The starting design is an antibody Fv against a DHHA1 domain-containing protein from Verrucomicrobiota. It sits with its CDR-H3 loop paired along the target's N-terminal strand, beside a helix, while VL meets a neighbouring strand. All structures and effects on binding come from prediction, not measurement.

Target: MVAVFFEELPDGKVRVSMRSKNEKVNVCAICEKFGGGGHVLAAGARVRGTLAEVEKKVLEEVRDIVGRNS

Starting design: VH: QVQLVQSGAEVKKPGSSVKVSCKASGGSSSNYAISWVRQAPGQGLEWMGGIIVKFGTANYAQKFQGRVTITADESTSTAYMELSSLRSEDTAVYYCARESKSVRIGDDLTLYIPTIWGQGTTVTVSS VL: QSALTQPASVSASPGQSITISCTGTSSDVDIDLGVSWYQQHPGKAPKLLIFDFDFRASGVSHRFSGSKSGNTASLTISGLQAEDEADYYCASFDSNRNPVFGTGTKVTVL

Folding the sequences together gives this model.
Amino acid sequence: MVAVFFEELPDGKVRVSMRSKNEKVNVCAICEKFGGGGHVLAAGARVRGTLAEVEKKVLEEVRDIVGRNS
Amino acid sequence: QVQLVQSGAEVKKPGSSVKVSCKASGGSSSNYAISWVRQAPGQGLEWMGGIIVKFGTANYAQKFQGRVTITADESTSTAYMELSSLRSEDTAVYYCARESKSVRIGDDLTLYIPTIWGQGTTVTVSS
Amino acid sequence: QSALTQPASVSASPGQSITISCTGTSSDVDIDLGVSWYQQHPGKAPKLLIFDFDFRASGVSHRFSGSKSGNTASLTISGLQAEDEADYYCASFDSNRNPVFGTGTKVTVL
Repeated sequence: MVAVFFEELPDGKVRVSMRSKNEKVNVCAICEKFGGGGHVLAAGARVRGTLAEVEKKVLEEVRDIVGRNS
Repeated sequence: QVQLVQSGAEVKKPGSSVKVSCKASGGSSSNYAISWVRQAPGQGLEWMGGIIVKFGTANYAQKFQGRVTITADESTSTAYMELSSLRSEDTAVYYCARESKSVRIGDDLTLYIPTIWGQGTTVTVSS
Repeated sequence: QSALTQPASVSASPGQSITISCTGTSSDVDIDLGVSWYQQHPGKAPKLLIFDFDFRASGVSHRFSGSKSGNTASLTISGLQAEDEADYYCASFDSNRNPVFGTGTKVTVL
């Protein structure tokens, strides 16, 4: 359904990248909630926090959306 | 701190098979993908295939379909690539590479970019 | 020919800037899914420089920057130094979302 990738950045941020093969899971809309954007099937955001904090916040949103569309 | 360590160099005869291992250390998550990329002498990088360890399902480049088998052992954090029916043009350095920390939700087989690379394994095919 | 085309070679003197292009030339490649850049010194594994068009990987010099315009991504190396002499590859994705590498560019520092 969705793949989410995390890369730590300088200055206490994490780059979040998302990929989906299913337009019903609009990863651009998800990333916009975190100040990012992109393509409906490939998007990203820079999210302030530690890797663990960002992972938790982002995956909660993704799981909620995937659960609604499964 | 994740490092990928590959098995040593191999010299093979045409028609045989080679199996290269790739062990991850310093990290321990099954929710990631390992890609295999080769490079013939003086040539560019060529993606061969990849596996999402959690699902055990591999994707292969069309060129290698039927000759390459990619597997993973979650318990040892080791991925394997086996290439059969070797020819002289299979002489190359074979790299394993892992994507950034990732989480997949559902059974999506989407791969991401290789970020952490092994040291490479030289395979020489000669008669 | 690869679906991601790069110039075969680029050369410049120390201190100059160079730009390496990476163009999607096939319907099977969609660079809108992201472009990354790798540096490879002889005998070494590739090293990730840039991902998602313009994000610099950890520990990579600010002399390396990426951009995208239309169907072309670019890597710029400013303040060229001797250690920048290497092969450079872009990468993106095919229609099945599998990685695809560009043709590679040899950078020579004069």

Numbering is sequential along each chain rather than by an antibody scheme. In CDR-H3, VH K101, V103 and I105 form backbone hydrogen bonds with target F6, V4 and M1/V2, respectively, and their side chains reach helix residues E55, L59 and V62. VL D52 forms a salt bridge with target R19.

The first variant combines VH S102P, VH I105L and VL L33I, and is predicted to weaken the interaction greatly. Originally, VH S102 lies against target F5, VH I105 pairs with the target strand, and the VL L33 backbone bonds to target R19. The variant cannot be placed reliably. Proline may distort the paired loop, but no single swap can be blamed, and the starting design remains the working design.

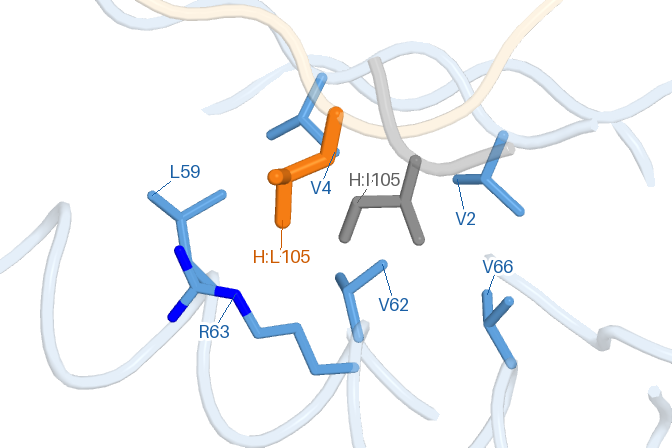
VH I105L near target V2, L59, V62 and V66, with the old side chain gray, the new one orange and target residues blue. Each close-up shows one of several predicted models, with close polar atoms joined by dashes; the description keeps to bonds found in a majority of the models.

Given VH V103L, the binder is predicted to bind worse. Valine pairs with the backbone of target V4 and rests against L59, whereas leucine yields no dependable pose. The site may favor a compact, beta-branched residue, a shape well suited to strands. Valine stays.

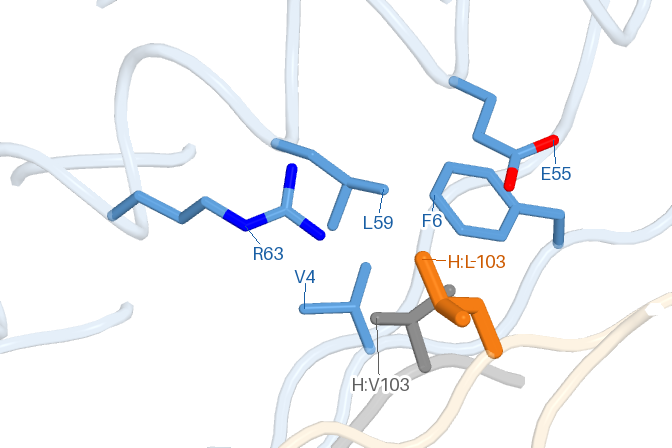
VH V103L laid onto the earlier pose, near target V4, F6 and L59.

After VH K101P, the binder is expected to bind much tighter. The salt bridge to target E55 disappears, but proline keeps the backbone bond to F6 and nestles against F6, L51 and E55. Its ring plausibly suits this largely nonpolar patch and stiffens the loop. The pose also shifts: VH Q1 reaches target P10 and VH Y32 meets target L51, while VH S100 loses its bond to target E7. This becomes the working design.

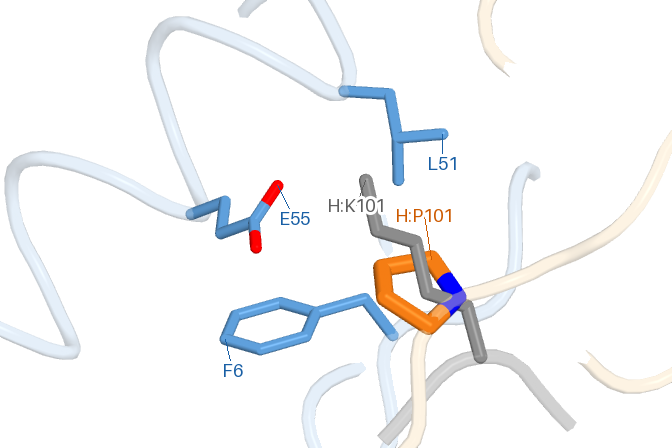
VH K101P among target F6, L51 and E55.

For binding, VH I105V is predicted to be about neutral. Valine retains the backbone bond to target V2 and contact with V62, R63 and V66, giving up only the packing against V2. The shorter side chain appears sufficient, but the working design keeps isoleucine.

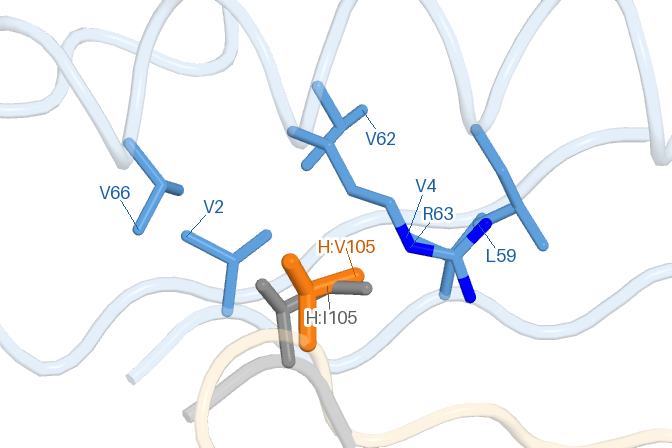
VH I105V beside target V2, V62, R63 and V66.

Together, VH V103K, D107I and I113V are expected to weaken the interaction sharply. The original residues contact target L59, M1 (faintly) and F5, respectively, and the variant has no trustworthy pose. A charge placed against L59 is a plausible cause, though the swaps are not separated. None is kept.

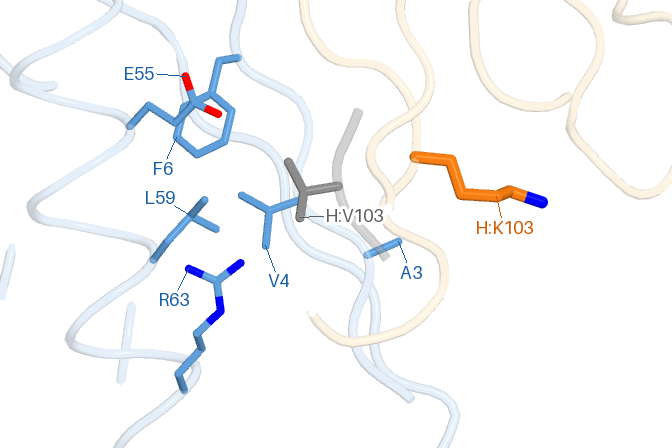
VH V103K laid onto the earlier pose, near target V4, E55 and L59.

With VH S102L, the binder is predicted to bind much the same. Serine only grazes target V4 and F5, while leucine sits against the F5 ring. However, VH Y32 loses its contacts with target L51 and E55, which may offset the gain. The working design is unchanged.

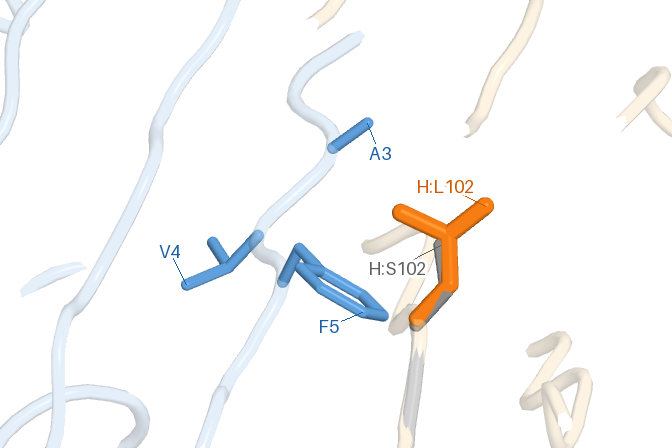
VH S102L beside target A3, V4 and F5.

After VH V103N, the binder is expected to bind far more loosely. Valine's contacts with target V4 and L59 give way to an uncertain pose. Asparagine is similar in size but polar and a poor strand former, so compactness alone seems insufficient. Valine is retained.

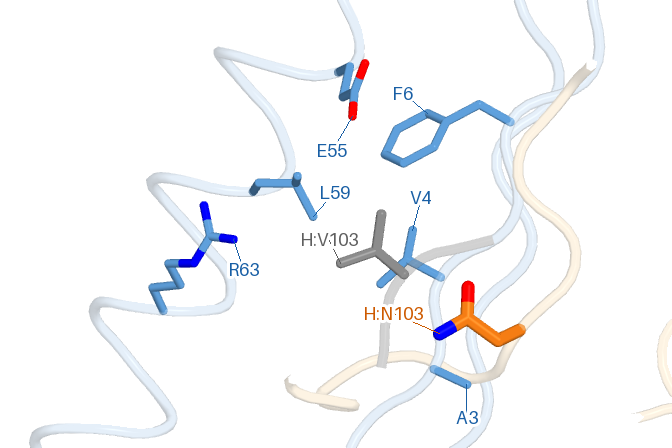
VH V103N laid onto the earlier pose, near target V4, F6 and L59.

The combination of VH S102L, VH T115Y and VL F55M is predicted to be beneficial. Leucine again covers target F5. Where threonine merely brushed target F5 and E7, the longer tyrosine lies along E7 and hydrogen-bonds to it. Methionine keeps phenylalanine's contact with target R19 but not S17. Elsewhere, VL L48 gains target F5 and VL S58 gains target R15. Since S102L alone was neutral, the gain probably needs at least one of the other swaps. All three enter the working design.

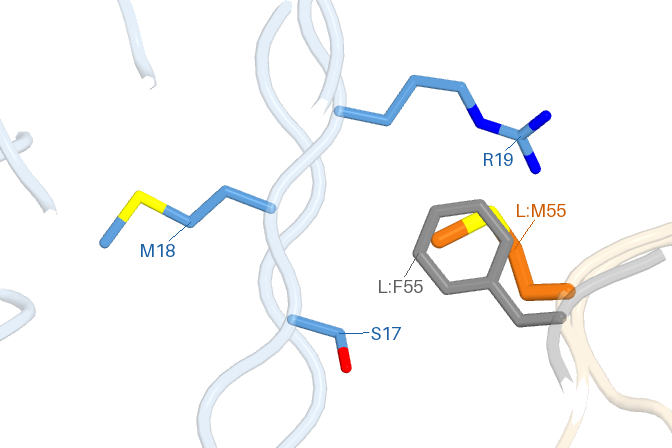
VL F55M beside target S17, M18 and R19.

The modelled effect of VH I113P is a much weaker interaction. Proline still touches target F5, as isoleucine did, but VH S100 loses its hydrogen bond to the target F6 backbone and VL R56 loses its bond to target R15. Constraining the backbone here may misalign other parts of the interface. Isoleucine stays.

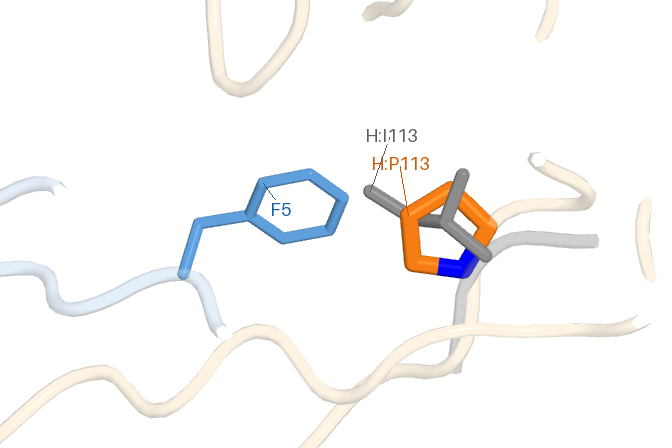
VH I113P next to target F5.

If the binder is given VH I105F, it is predicted to bind worse. Phenylalanine gains contact with target V2, L59 and V62 and keeps R63, but loses V66 and the backbone bond to M1. The ring may be too bulky to sit well between strand and helix, and the swap is dropped.

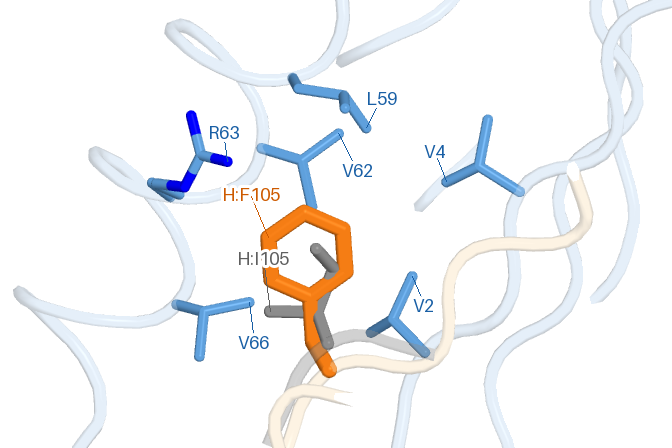
VH I105F among target V2, L59, V62, R63 and V66.

After VH S100D, V103G and R104Y, the binder is expected to bind far more loosely. Beforehand, S100 bonds to the target F6 backbone, V103 contacts target V4 and L59, and R104 skims target V2 and A3. Afterwards, no pose is credible. Glycine removes a nonpolar side chain and aspartate brings charge near the target's acidic E7, so either could contribute. The working design stands.

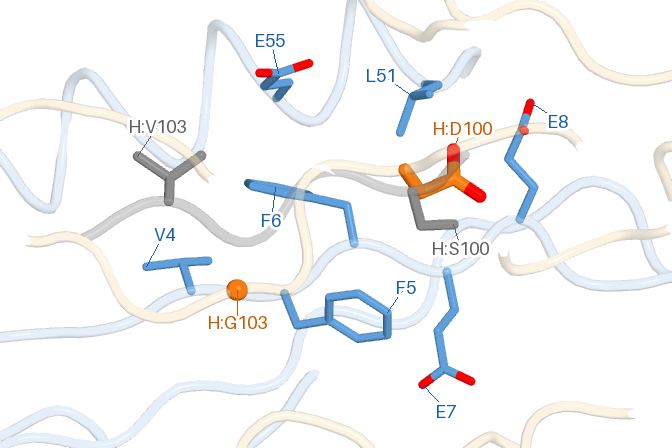
VH V103G and S100D laid onto the earlier pose, near target V4, F5, F6 and E7.

For predicted binding, the CDR-L2 set VL D54Q, M55Q and A57R is strongly detrimental. Q54 loses aspartate's salt bridge to target R19, although Q55 preserves methionine's contact there. R57 forms a salt bridge with target E7, which alanine scarcely reached, while VH Y115 loses its bond to that residue. VL L48 also leaves target F5, and VL R56 no longer bonds to target R15. The new charge pair apparently cannot make up for these losses, and the set is discarded.

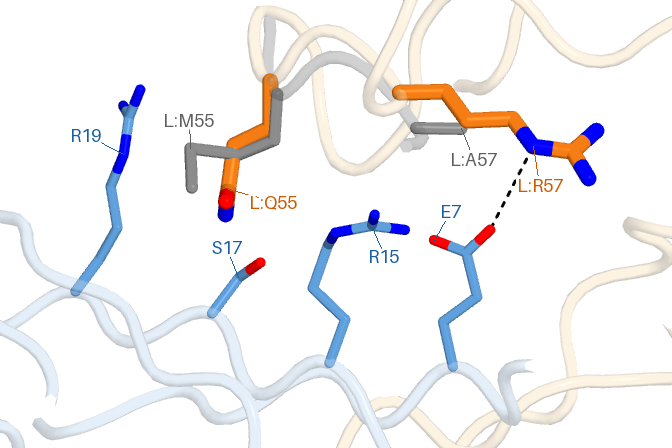
VL M55Q and A57R with target E7, R15, S17 and R19.

A variant with VH S100G, VL F51Y and VL R56L is computed to weaken the interaction greatly. G100 loses serine's bond to target F6, Y51 contacts target F5 as phenylalanine did, and L56 lacks the backbone bond to target R15. New contacts form around target E8, but VH P101 leaves target L51 and VH Y115 no longer bonds to target E7. The binder seems to settle less favorably, and no swap is carried forward.

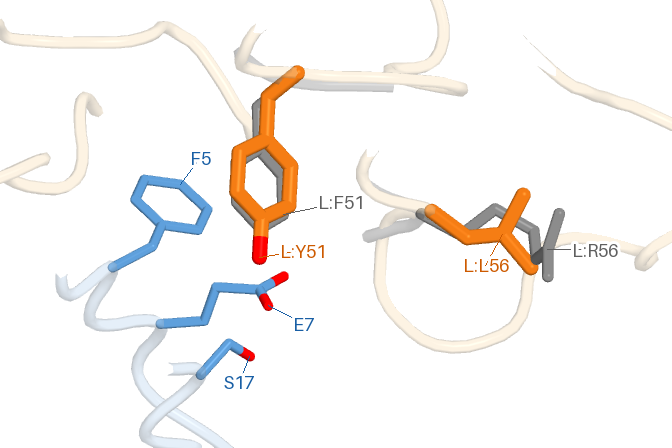
VL F51Y and R56L near target F5, E7 and S17.

Given VL D54E, the binder is expected to bind about as before. Glutamate preserves the salt bridge with target R19 and adds some packing against it, suggesting that charge matters more than length here. The working design keeps aspartate.

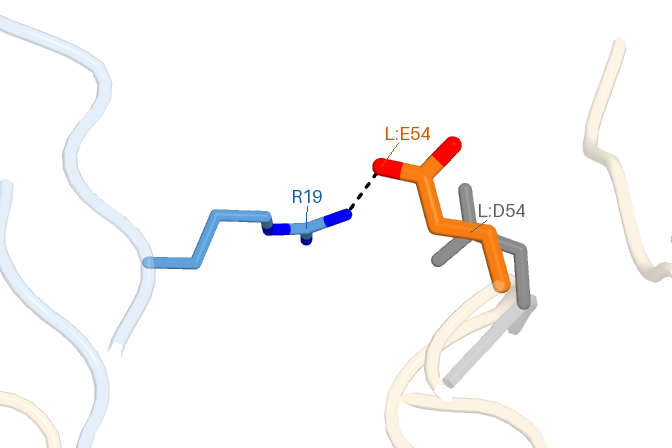
VL D54E facing target R19.

After VH I105V, now made alongside VH L102, VH Y115 and VL M55, the binder is predicted to bind tighter. Valine loses the backbone bond to target M1, keeps the one to V2, and adds V62 to the contacts with R63 and V66. It may fit the helix more closely in this background, but its contacts match those of the earlier neutral variant and do not fully explain the difference. The swap is adopted.

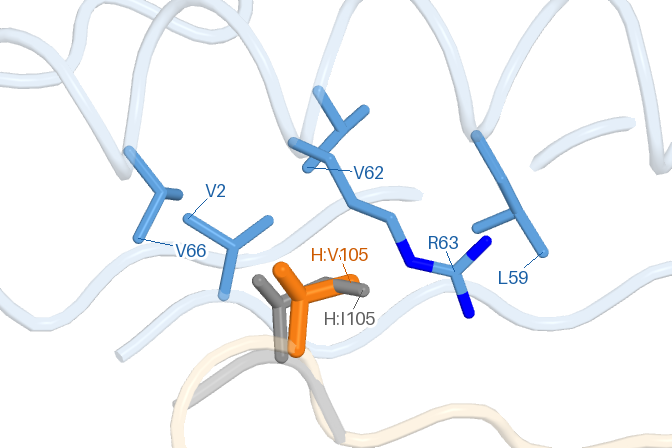
VH I105V beside target V2, V62, R63 and V66.

The best design overall carries VH K101P, S102L, I105V and T115Y with VL F55M. It is predicted to bind far better than the start, and its interface is modelled with confidence.

Final design: VH: QVQLVQSGAEVKKPGSSVKVSCKASGGSSSNYAISWVRQAPGQGLEWMGGIIVKFGTANYAQKFQGRVTITADESTSTAYMELSSLRSEDTAVYYCARESPLVRVGDDLTLYIPYIWGQGTTVTVSS VL: QSALTQPASVSASPGQSITISCTGTSSDVDIDLGVSWYQQHPGKAPKLLIFDFDMRASGVSHRFSGSKSGNTASLTISGLQAEDEADYYCASFDSNRNPVFGTGTKVTVL

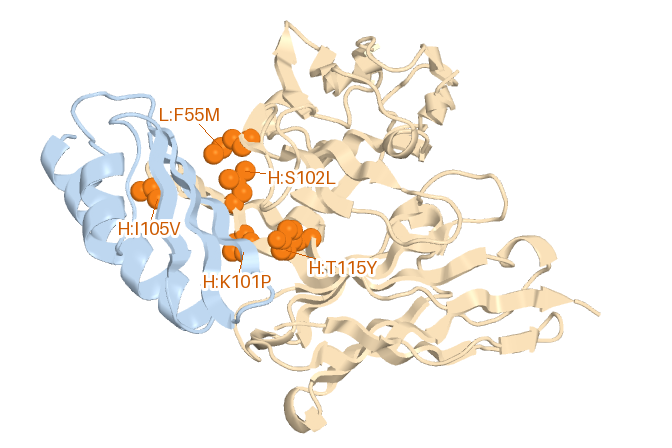
The final complex, with the target pale blue, the binder pale orange and side chains that differ from the start as orange spheres.

The predictions favor a CDR-H3 that pairs with target V2, V4 and F6 and presents compact nonpolar side chains to the adjacent helix: proline at VH 101 against target L51, valine at VH 103 against target L59, and valine or isoleucine at VH 105 against target V62, R63 and V66. The favored design also surrounds target F5 with hydrophobic residues (VH L102 and I113, VL L48 and F51), though their individual value is less certain. Its polar anchors are VH S100 to the target F6 backbone, VH Y115 to target E7, the VL R56 backbone to target R15, and an acidic residue at VL 54 to target R19.

The same predictions argue against longer or polar residues at VH 103, an aromatic ring at VH 105, proline at VH 113, and combinations that trade the polar anchors for new contacts. A swap that appears neutral in one background can still be favored in another.